The target is the EIF-4F 25 kDa subunit from Oikopleura dioica.

Target sequence: MSDTVTTNEVVEEVPKEQGDQKEEAKEAHVNGNDDAATNEENLHPLESAWDFWYLSADKTKEWEERMTKVMTFNTVEDFWACYHHVSLPSKLSVGSDYMIFKSGIAPKWEDSKNEDGGKWVLETDKKYRCNVDGSWLETLLGCIGEGFEEGGEYVNGAVVQIRKRVDRLQLWTAEIPEPNAAVSLGRQFKKKLNIPDGLKVKYNVHKDAITRKGSTLAARHTV

Starting minibinder sequence: MKFNVENPTEEQLKIFKNVNKFYEKYGDKMTYEQFKEEMHDRYGLDPEEVDNILKYRKKYGKIR

Predicted complex (target, then binder):
């Protein structure tokens, strides 16, 4: 409760070093001394590697300049190290995002792996603000643990957006050829987050914003 | 805050530049409502702010 606030208002780049000298480290110990590989054998690998991103709230910078890759991880342990290192979403400045995407997929709809896909979008009323942190964690666990069944193979990432009136939580996908798989994924997403039936979650296809002119853009699916 | 169409601050002009760059690329390819949704997604701008920014664009030209 208390102390995470002071250090995590702004997510810093992922430090990976310790300033140790490598000195001429010789091989003295070329004899296969124990190294990080041994420690990694005790870790619990994830199915995929993931990048965790932070988007700062500074609207005066171009969007790309606001983006920071905080950490890449492919083990359960490194995921928790990342999660505990950063602030909870509810503590972020208005206008900030967190994002997690499979490594190799940029966190924008223009990426070739995203551009023909879409996103399931949940808007969280401010009266449910305390749920954004828990809902974000559940979403993260669903992504890294491959916890979605039908349609889950299309999941590319997730985004949480802290905004002035409502926060948004999104599950991003590649193109999902079968509408039933897209709907199933959305229902699973809604269920994992314990979202009441009266609150709708909507699937928006990214390219619909630029290819369907002349009419009000409706979500491709709603659950 | 609220974008001042008649006398935008230096900070607001930077925001205008970002919005205008996206508008130049996609403004003719999406409806106004879709454009406002993108600006909310990317920059956290309320619809009224986008209205004012594009009002400024129409009145004073494309890019500053």
């Amino acid at each position: 409760m208390s102390d995470t606030v002071t250090t995590n208002e702004v997510v810093e780049e992922v430090p990976k070093e310790q300033g140790d000298q490598k000195e001429e480290a010789k091989e003295a110990h070329v004899n296969g001394n124990d190294d990080a590989a041994t420690n990694e054998e005790n870790l619990h690998p994830l199915e995929s590697a993931w990048d965790f991103w932070y988007l700062s709230a500074d609207k005066t910078k171009e969007w790309e300049e606001r983006m920071t890759k905080v950490m890449t991880f492919n083990t359960v342990e490194d995921f928790w190290a990342c999660y505990h290192h950063v602030s909870l979403p509810s503590k972020l400045s208005v206008g900030s995002d967190y994002m997690i995407f499979k490594s190799g997929i940029a966190p924008k709809w223009e990426d070739s792996k995203n551009e023909d896909g879409g996103k399931w979008v949940l808007e969280t009323d401010k009266k449910y603000r305390c749920n954004v942190d828990g809902s974000w964690l559940e979403t993260l666990l669903g992504c890294i643990g491959e916890g979605f069944e039908e349609g889950g193979e299309y999941v590319n990432g997730a985004v949480v957006q802290i905004r002035k009136r409502v926060d948004r939580l999104q599950l991003w996908t590649a193109e999902i050829p079968e509408p039933n798989a897209a709907v199933s994924l959305g229902r699973q997403f809604k269920k994992k987050l314990n979202i009441p039936d009266g609150l709708k979650v909507k699937y928006n296809v990214h390219k619909d914003a630029i290819t369907r002119k002349g009419s009000t853009l409706a979500a491709r699916h709603t659950v | 805050m609220k974008f001042n169409v008649e006398n935008p601050t230096e900070e607001q002009l930077k925001i205008f530049k970002n919005v205008n760059k996206f508008y130049e690329k996609y403004g003719d390819k999406m409806t106004y409502e879709q454009f406002k949704e993108e600006m909310h997604d990317r920059y956290g701008l309320d619809p009224e702010e986008v209205d004012n920014i594009l009002k400024y664009r129409k009145k004073y030209g494309k890019i500053r």

Every structure and outcome here is a computed prediction, plausible perhaps, but never measured.

## Variant 1: Q34S and I53F

Do the binder mutations Q34S and I53F make the starting design stick better to the target?

Yes, predicted binding improves. In helix 2, Q34 rests against target A209 and L217, while the smaller serine keeps only A209. Position 53, in helix 3, makes no lasting contact before or after. Binder N18 adds a hydrogen bond to the target's T60 backbone and binder E38 adds one to target W109, although binder R42 loses its backbone bond to target R66. A smaller residue at 34 may let the helices settle differently, but neither mutation is tested alone. Both enter the baseline, the best design so far, on which new variants are built and judged.

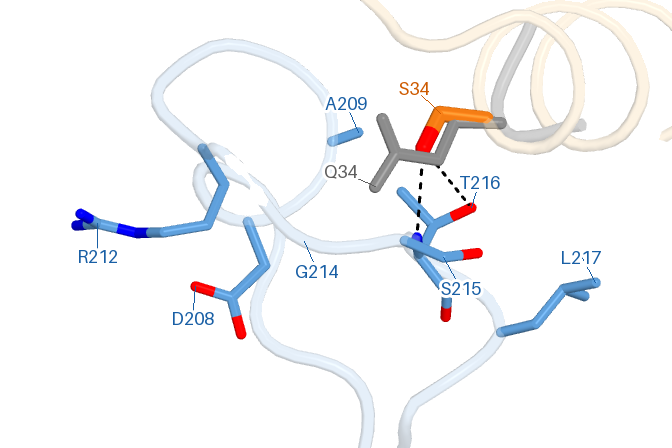
Binder Q34S, with the old side chain gray, the new one orange, and target residues including A209 and L217 blue. Throughout, dashed lines are the polar contacts of just the one model drawn; some don't hold up in repeat predictions, and the text doesn't count them.

## Variant 2: K29P and E33K

Do K29P and E33K confer improved recognition of the target?

No, predicted recognition is far worse, and the binder cannot be placed reliably. In the baseline, binder K29 lies against target I210, and binder E33 grazes target S215 and T216. Proline lacks the backbone NH that a helix uses for hydrogen bonding, so it may distort helix 1, though the charge reversal in helix 2 could also contribute. Neither mutation is kept.

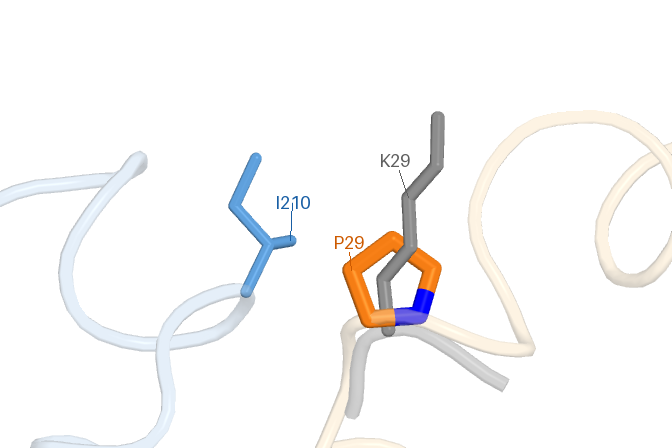
Binder K29P beside target I210.

## Variant 3: K14L and N20L

Suppose the budget covers only variants that improve binding. Does K14L with N20L qualify?

It doesn't; predicted binding falls sharply. Both positions are in helix 1. Leucine at 14 touches target T60 as lysine does, and position 20 has no stable contact either way. Elsewhere, binder R42 regains its bond to target R66, but binder D41 loses its backbone bond to target Q161, and binder E49 its salt bridge to target K59. These losses may matter, though the local contacts do not explain them. The baseline stands.

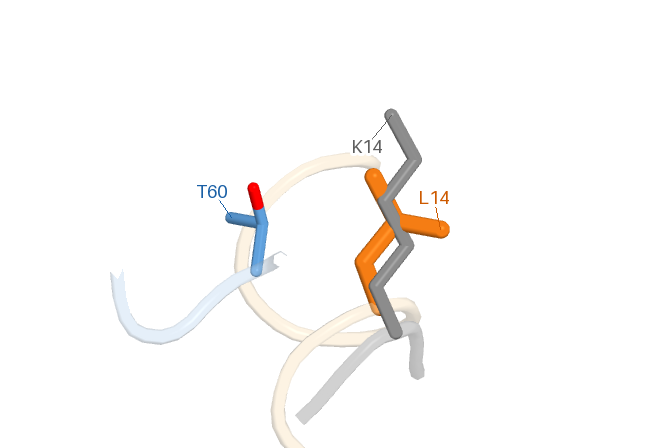
Binder K14L beside target T60.

## Variant 4: M30W and D41T

Would M30W and D41T give the binder a firmer hold?

No, modelled binding is much worse, with no dependable arrangement of the complex. Binder D41, in helix 2, forms a salt bridge with target K119 and hydrogen bonds with target Q161, R163 and Q170. Threonine lacks the charge and probably cannot sustain this network. Tryptophan might also crowd the spot where the binder's loop residue M30 meets target A209 and I210. Either could be responsible, and both are dropped.

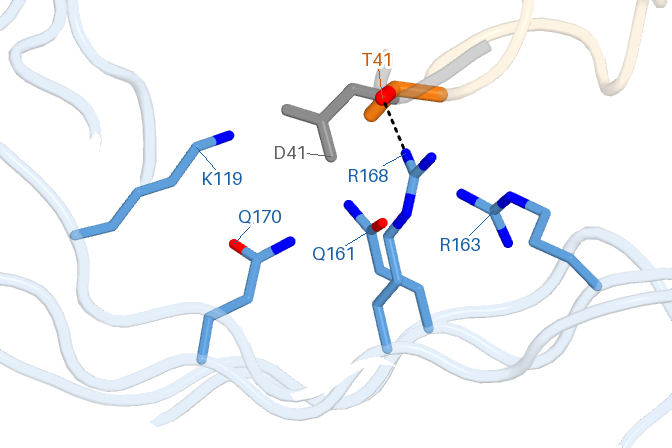
Binder D41T among target K119, Q161, R163, R168 and Q170.

## Variant 5: K29L and L45Y

Is the target better recognized with K29L and L45Y?

Yes, recognition is predicted to improve. Binder L45, in a loop, simply leans on target K59. Tyrosine preserves that contact and adds a hydrogen bond to the K59 backbone, something a leucine side chain cannot offer. At binder position 29, lysine's packing against target I210 gives way to a light touch on A209 and I210. Binder Y26 also gains a hydrogen bond to target E110. The new bonds plausibly explain the gain, and both mutations join the baseline.

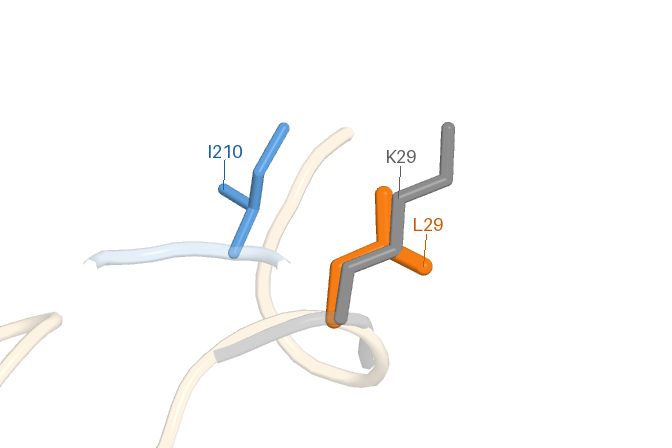
Binder K29L beside target I210.

## Variant 6: S34L and Y45W

If only stronger binders are worth funding, does S34L with Y45W make the cut?

It doesn't; expected binding drops steeply, and no trustworthy bound structure emerges. Binder S34 only skims target A209, and leucine may restore unwelcome bulk there. At binder position 45, tryptophan replaces the tyrosine that bonds to target K59 with a larger ring lacking a hydroxyl. The two effects cannot be separated, and the baseline keeps S34 and Y45.

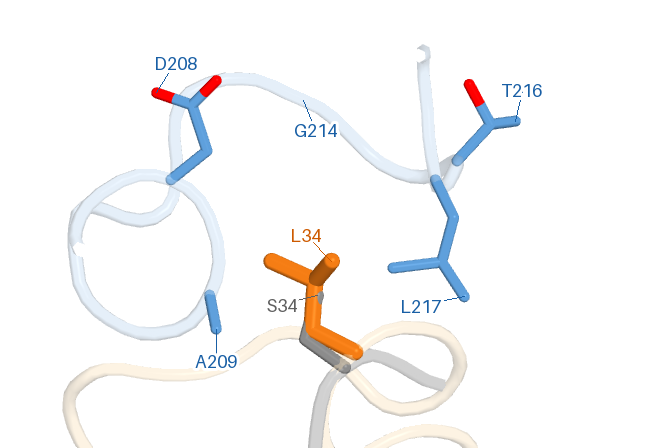
Binder S34L near target D208, A209, G214, T216 and L217.

## Variant 7: T31N and E38P

Do T31N and E38P help the binder stick?

No, they make predicted binding far worse. Binder loop position 31 stays peripheral, brushing target G214 and now S215. Proline at 38 removes the glutamate's hydrogen bond to target W109. Binder Y26 also loses its bond to target E110, and binder M30 its contact with target A209. Such scattered losses suggest that a proline well inside helix 2 disturbs its surroundings. The pair is discarded.

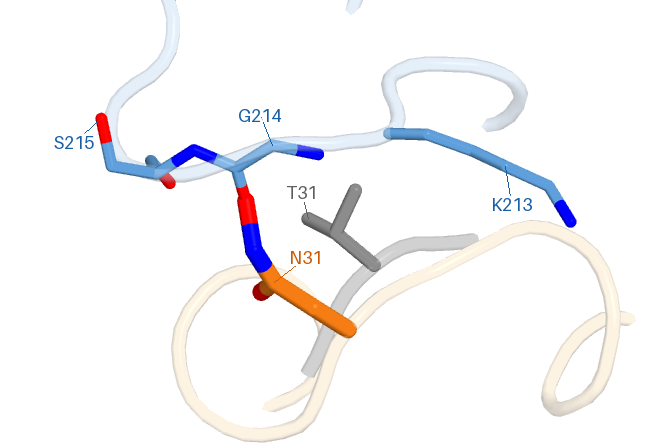
Binder T31N near target K213, G214 and S215.

## Variant 8: H40D and P47Y

Do H40D and P47Y improve recognition of the target?

Yes, computed recognition improves. In helix 2, D40 keeps the histidine's packing and backbone hydrogen bond with target R163 and adds a salt bridge to target R168. In helix 3, Y47 reaches target R165, whereas proline has no regular partner. An acid and an aromatic ring both suit an arginine-rich surface, so either may help. The gain comes even though binder D41 loses its salt bridge to target R168 and binder E38 its bond to target W109. Both mutations pass into the baseline.

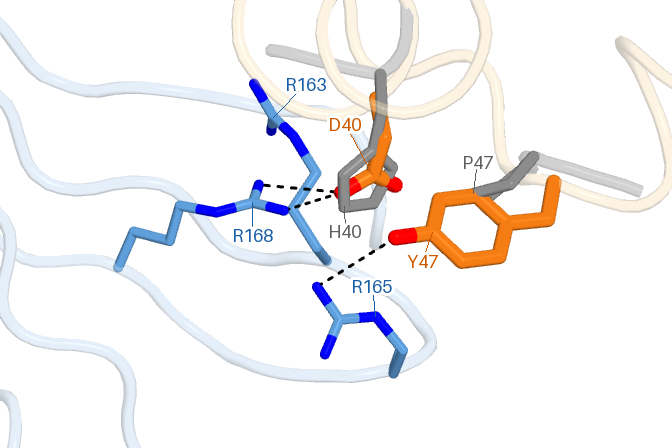
Binder H40D and P47Y with target R163, R165 and R168.

## Variant 9: K14L and L29M

On a budget reserved for better binding, does K14L with L29M qualify?

It doesn't; predicted binding goes down. Binder position 14 still meets target T60, while M29 trades leucine's packing on target I210 for glancing contact with I210 and R212. Binder D46 gains a salt bridge to target K164, but binder D41 stops packing against target R168. K14L has now appeared in two setbacks, which casts suspicion on it without isolating it. The baseline is unchanged.

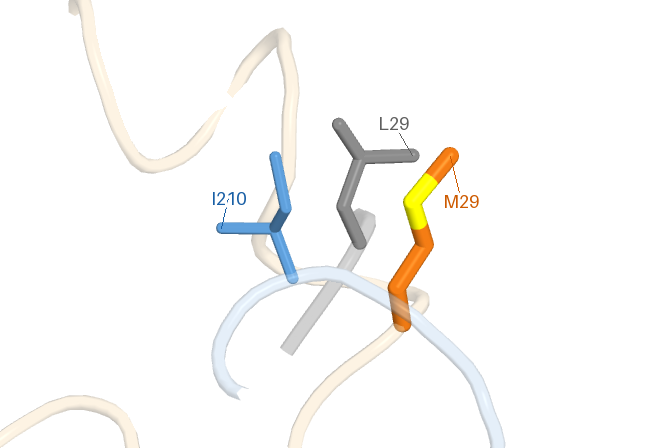
Binder L29M beside target I210.

## Variant 10: M30L and T31S

Does the binder hold on better with M30L and T31S?

No, predicted binding stays roughly where it was. In the binder's loop, position 30 moves its contact from target A209 to I210, and position 31 lets go of target G214. One hydrophobic contact seems to substitute for another, and the threonine appears dispensable. Neither mutation is adopted.

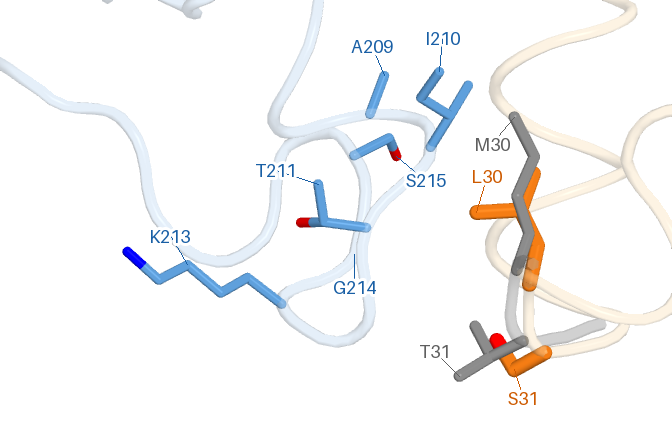
Binder M30L and T31S near target residues including A209, I210 and G214.

## Variant 11: N20D and M30L

Do N20D and M30L confer better recognition?

No; modelled recognition is essentially unaffected. Binder position 20 still has no settled partner, and L30 only grazes target A209 and I210, where methionine sits against A209. This second neutral result with M30L suggests that the loop does not specifically need methionine. The baseline remains.

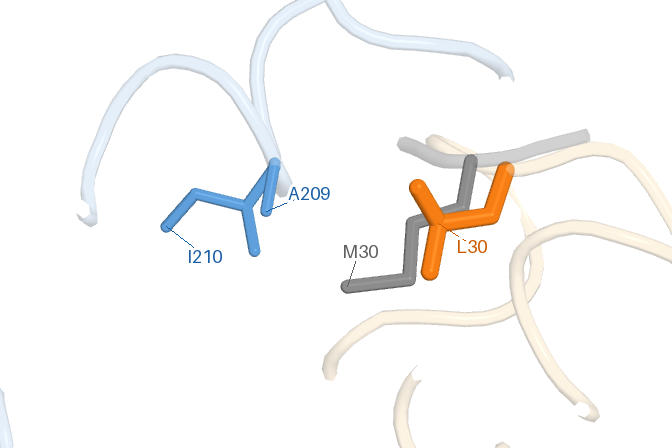
Binder M30L beside target A209 and I210.

## Variant 12: E38Q and R42P

With money only for improvements, is E38Q with R42P worth ordering?

It isn't; predicted binding is flat. Binder position 38 loosens from target A209. Binder R42's contact with target W109 disappears, but binder Y26 picks up that ring. Likewise, P42 makes a backbone hydrogen bond to target R163 as binder D41 loses its own to Q161 and R163. These exchanges may cancel, and proline may be easier to accommodate near the end of helix 2 than at 38. Neither is carried forward.

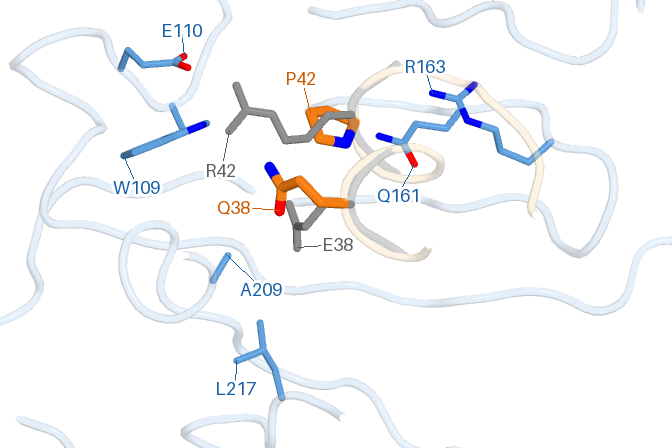
Binder R42P and E38Q with target residues including W109, Q161, R163 and A209.

## Variant 13: L29A and E33L

Would L29A and E33L tighten the binder's grip?

No, expected binding hardly moves. Binder A29 still reaches target I210, and position 33 stays out of steady contact. Binder E37 loses its salt bridge to target R168 but also escapes the like charge of target E123, possibly an even trade. A small nonpolar residue seems sufficient at 29, though the baseline retains L29 and E33.

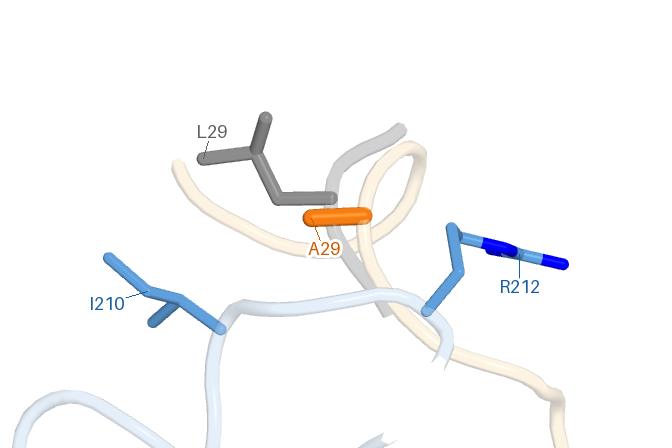
Binder L29A near target I210 and R212.

## Variant 14: D40N and D46H

Does recognition benefit from D40N and D46H?

No; it is predicted to stay about the same. Binder N40 keeps the backbone bond to target R163 and replaces the salt bridge to target R168 with a hydrogen bond. Binder loop position 46 switches from target K164 to V94, and binder Y47 leaves target R165. A neutral hydrogen bond acceptor therefore appears workable at 40. The baseline is kept.

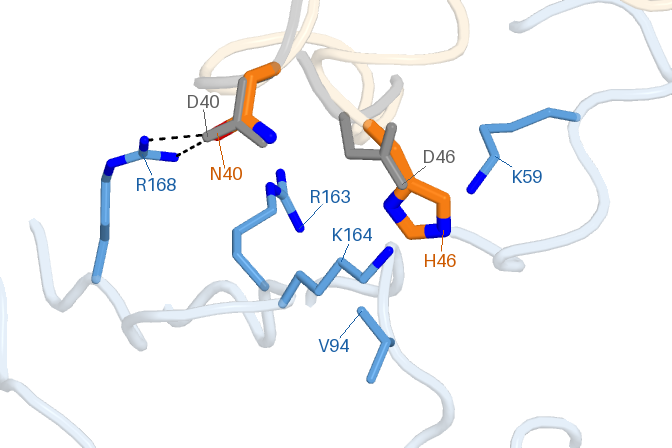
Binder D40N and D46H with target K59, V94, R163, K164 and R168.

## Variant 15: K14R and E33W

If a variant must bind better to earn its cost, does K14R with E33W qualify?

It doesn't; computed binding is level. Binder R14 rests on target T60 as lysine does, and binder W33 finds a new contact with target S215 to no evident benefit. Set against the K14L variants, this hints that position 14 prefers a long, positive side chain, although no salt bridge accounts for that. Neither mutation is retained.

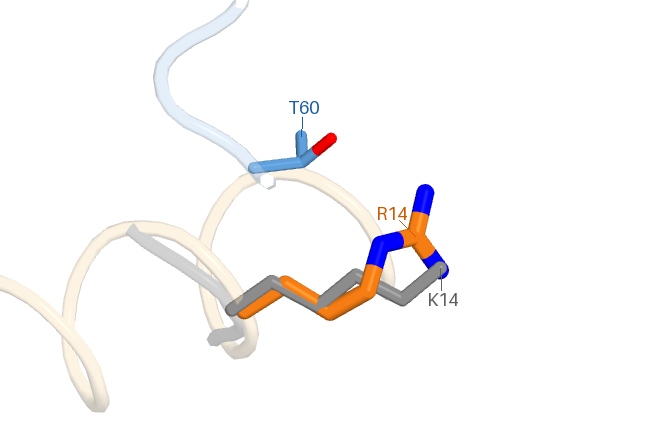
Binder K14R beside target T60.

## Variant 16: N18K and E38D

Do N18K and E38D make the binder stick better?

No, predicted binding is far worse, and the binder shifts on the target. Binder N18 hydrogen bonds to the backbone of target K59, T60 and K61, whereas lysine forms a salt bridge with target E64. In the same helix, binder E11 and K14 lose target T60, and binder I15 loses target K59. The shorter acid at 38 only skims target A209. Losing the amide probably unseats helix 1, though E38D may share the blame. Both are rejected.

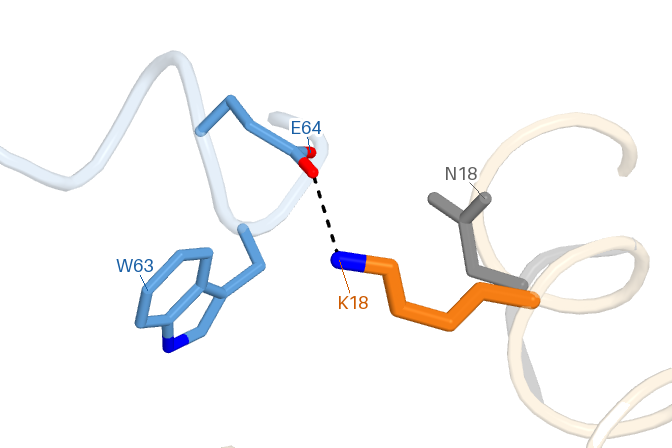
Binder N18K near target W63 and E64, with the old binder overlaid on the new pose.

## Variant 17: E11Y and D40E

Do E11Y and D40E bring improved recognition?

No; predicted recognition is much the same. Binder Y11, in helix 1, inherits the contact with target T60. Binder E40 reproduces the aspartate's interactions with target R163 and R168, while binder E37 and D41 lose contacts with R168. Either length of acid seems acceptable at 40, and the baseline stays.

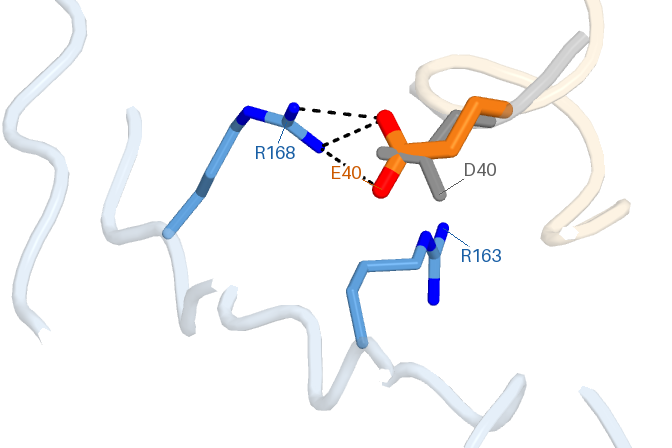
Binder D40E with target R163 and R168.

## Variant 18: L29V and E37M

Does L29V with E37M merit a place in a budget limited to gains in binding?

It doesn't; modelled binding is flat. Binder V29 keeps target I210 and adds target R212. Methionine at binder position 37 gives up both the attraction to target R168 and the repulsion from target E123, which may again offset each other. Neither mutation is taken up.

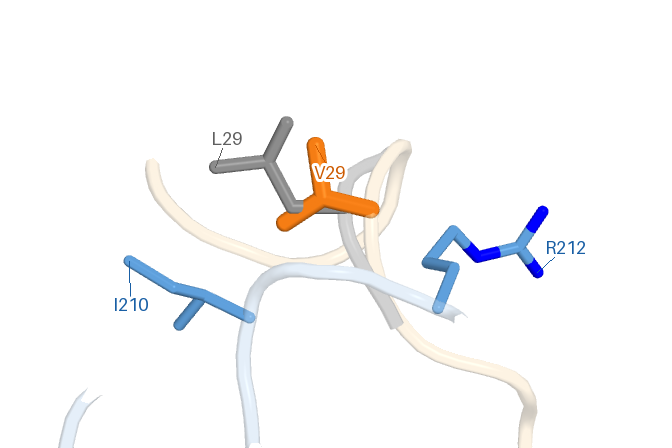
Binder L29V beside target I210 and R212.

## The resulting design

The best design is variant 8, which carries K29L, Q34S, H40D, L45Y, P47Y and I53F. It is predicted to bind far better than the starting design, with a confidently modelled interface.

Final sequence: MKFNVENPTEEQLKIFKNVNKFYEKYGDLMTYESFKEEMDDRYGYDYEEVDNFLKYRKKYGKIR

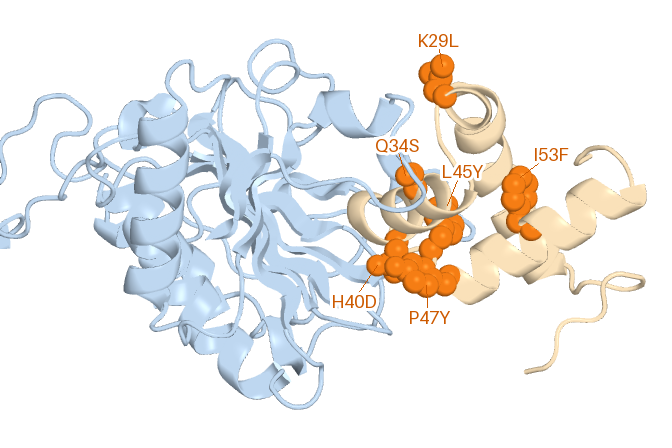
The final complex, with the target pale blue, the binder pale orange, and side chains that differ from the start as orange spheres.

## What this target wants from a binder

Because the mutations come in pairs, preferences at single positions are inferences. The predictions favor two polar anchors: binder N18, whose compact amide meets the backbone of target K59 to K61, and binder D41, whose acid faces target K119, Q161 and Q170. Next to D41, aspartate, glutamate or asparagine at binder position 40 can engage target R168.

Around these anchors, the predictions favor binder tyrosines at 45 and 47, against target K59 and R165, and a small residue at 34 near target A209. They also favor leucine, valine or alanine at binder position 29 against target I210, and lysine or arginine at 14 beside target T60. Binder positions 11, 33, 37 and 46 accept some substitutions with little predicted effect.

The changes to avoid are those that accompany predicted losses: lysine at 18, threonine at 41, leucine at 14, proline at 29 or 38, and added bulk at 30, 34 or 45. A new contact alone does not promise better predicted binding, especially if it displaces established hydrogen bonds.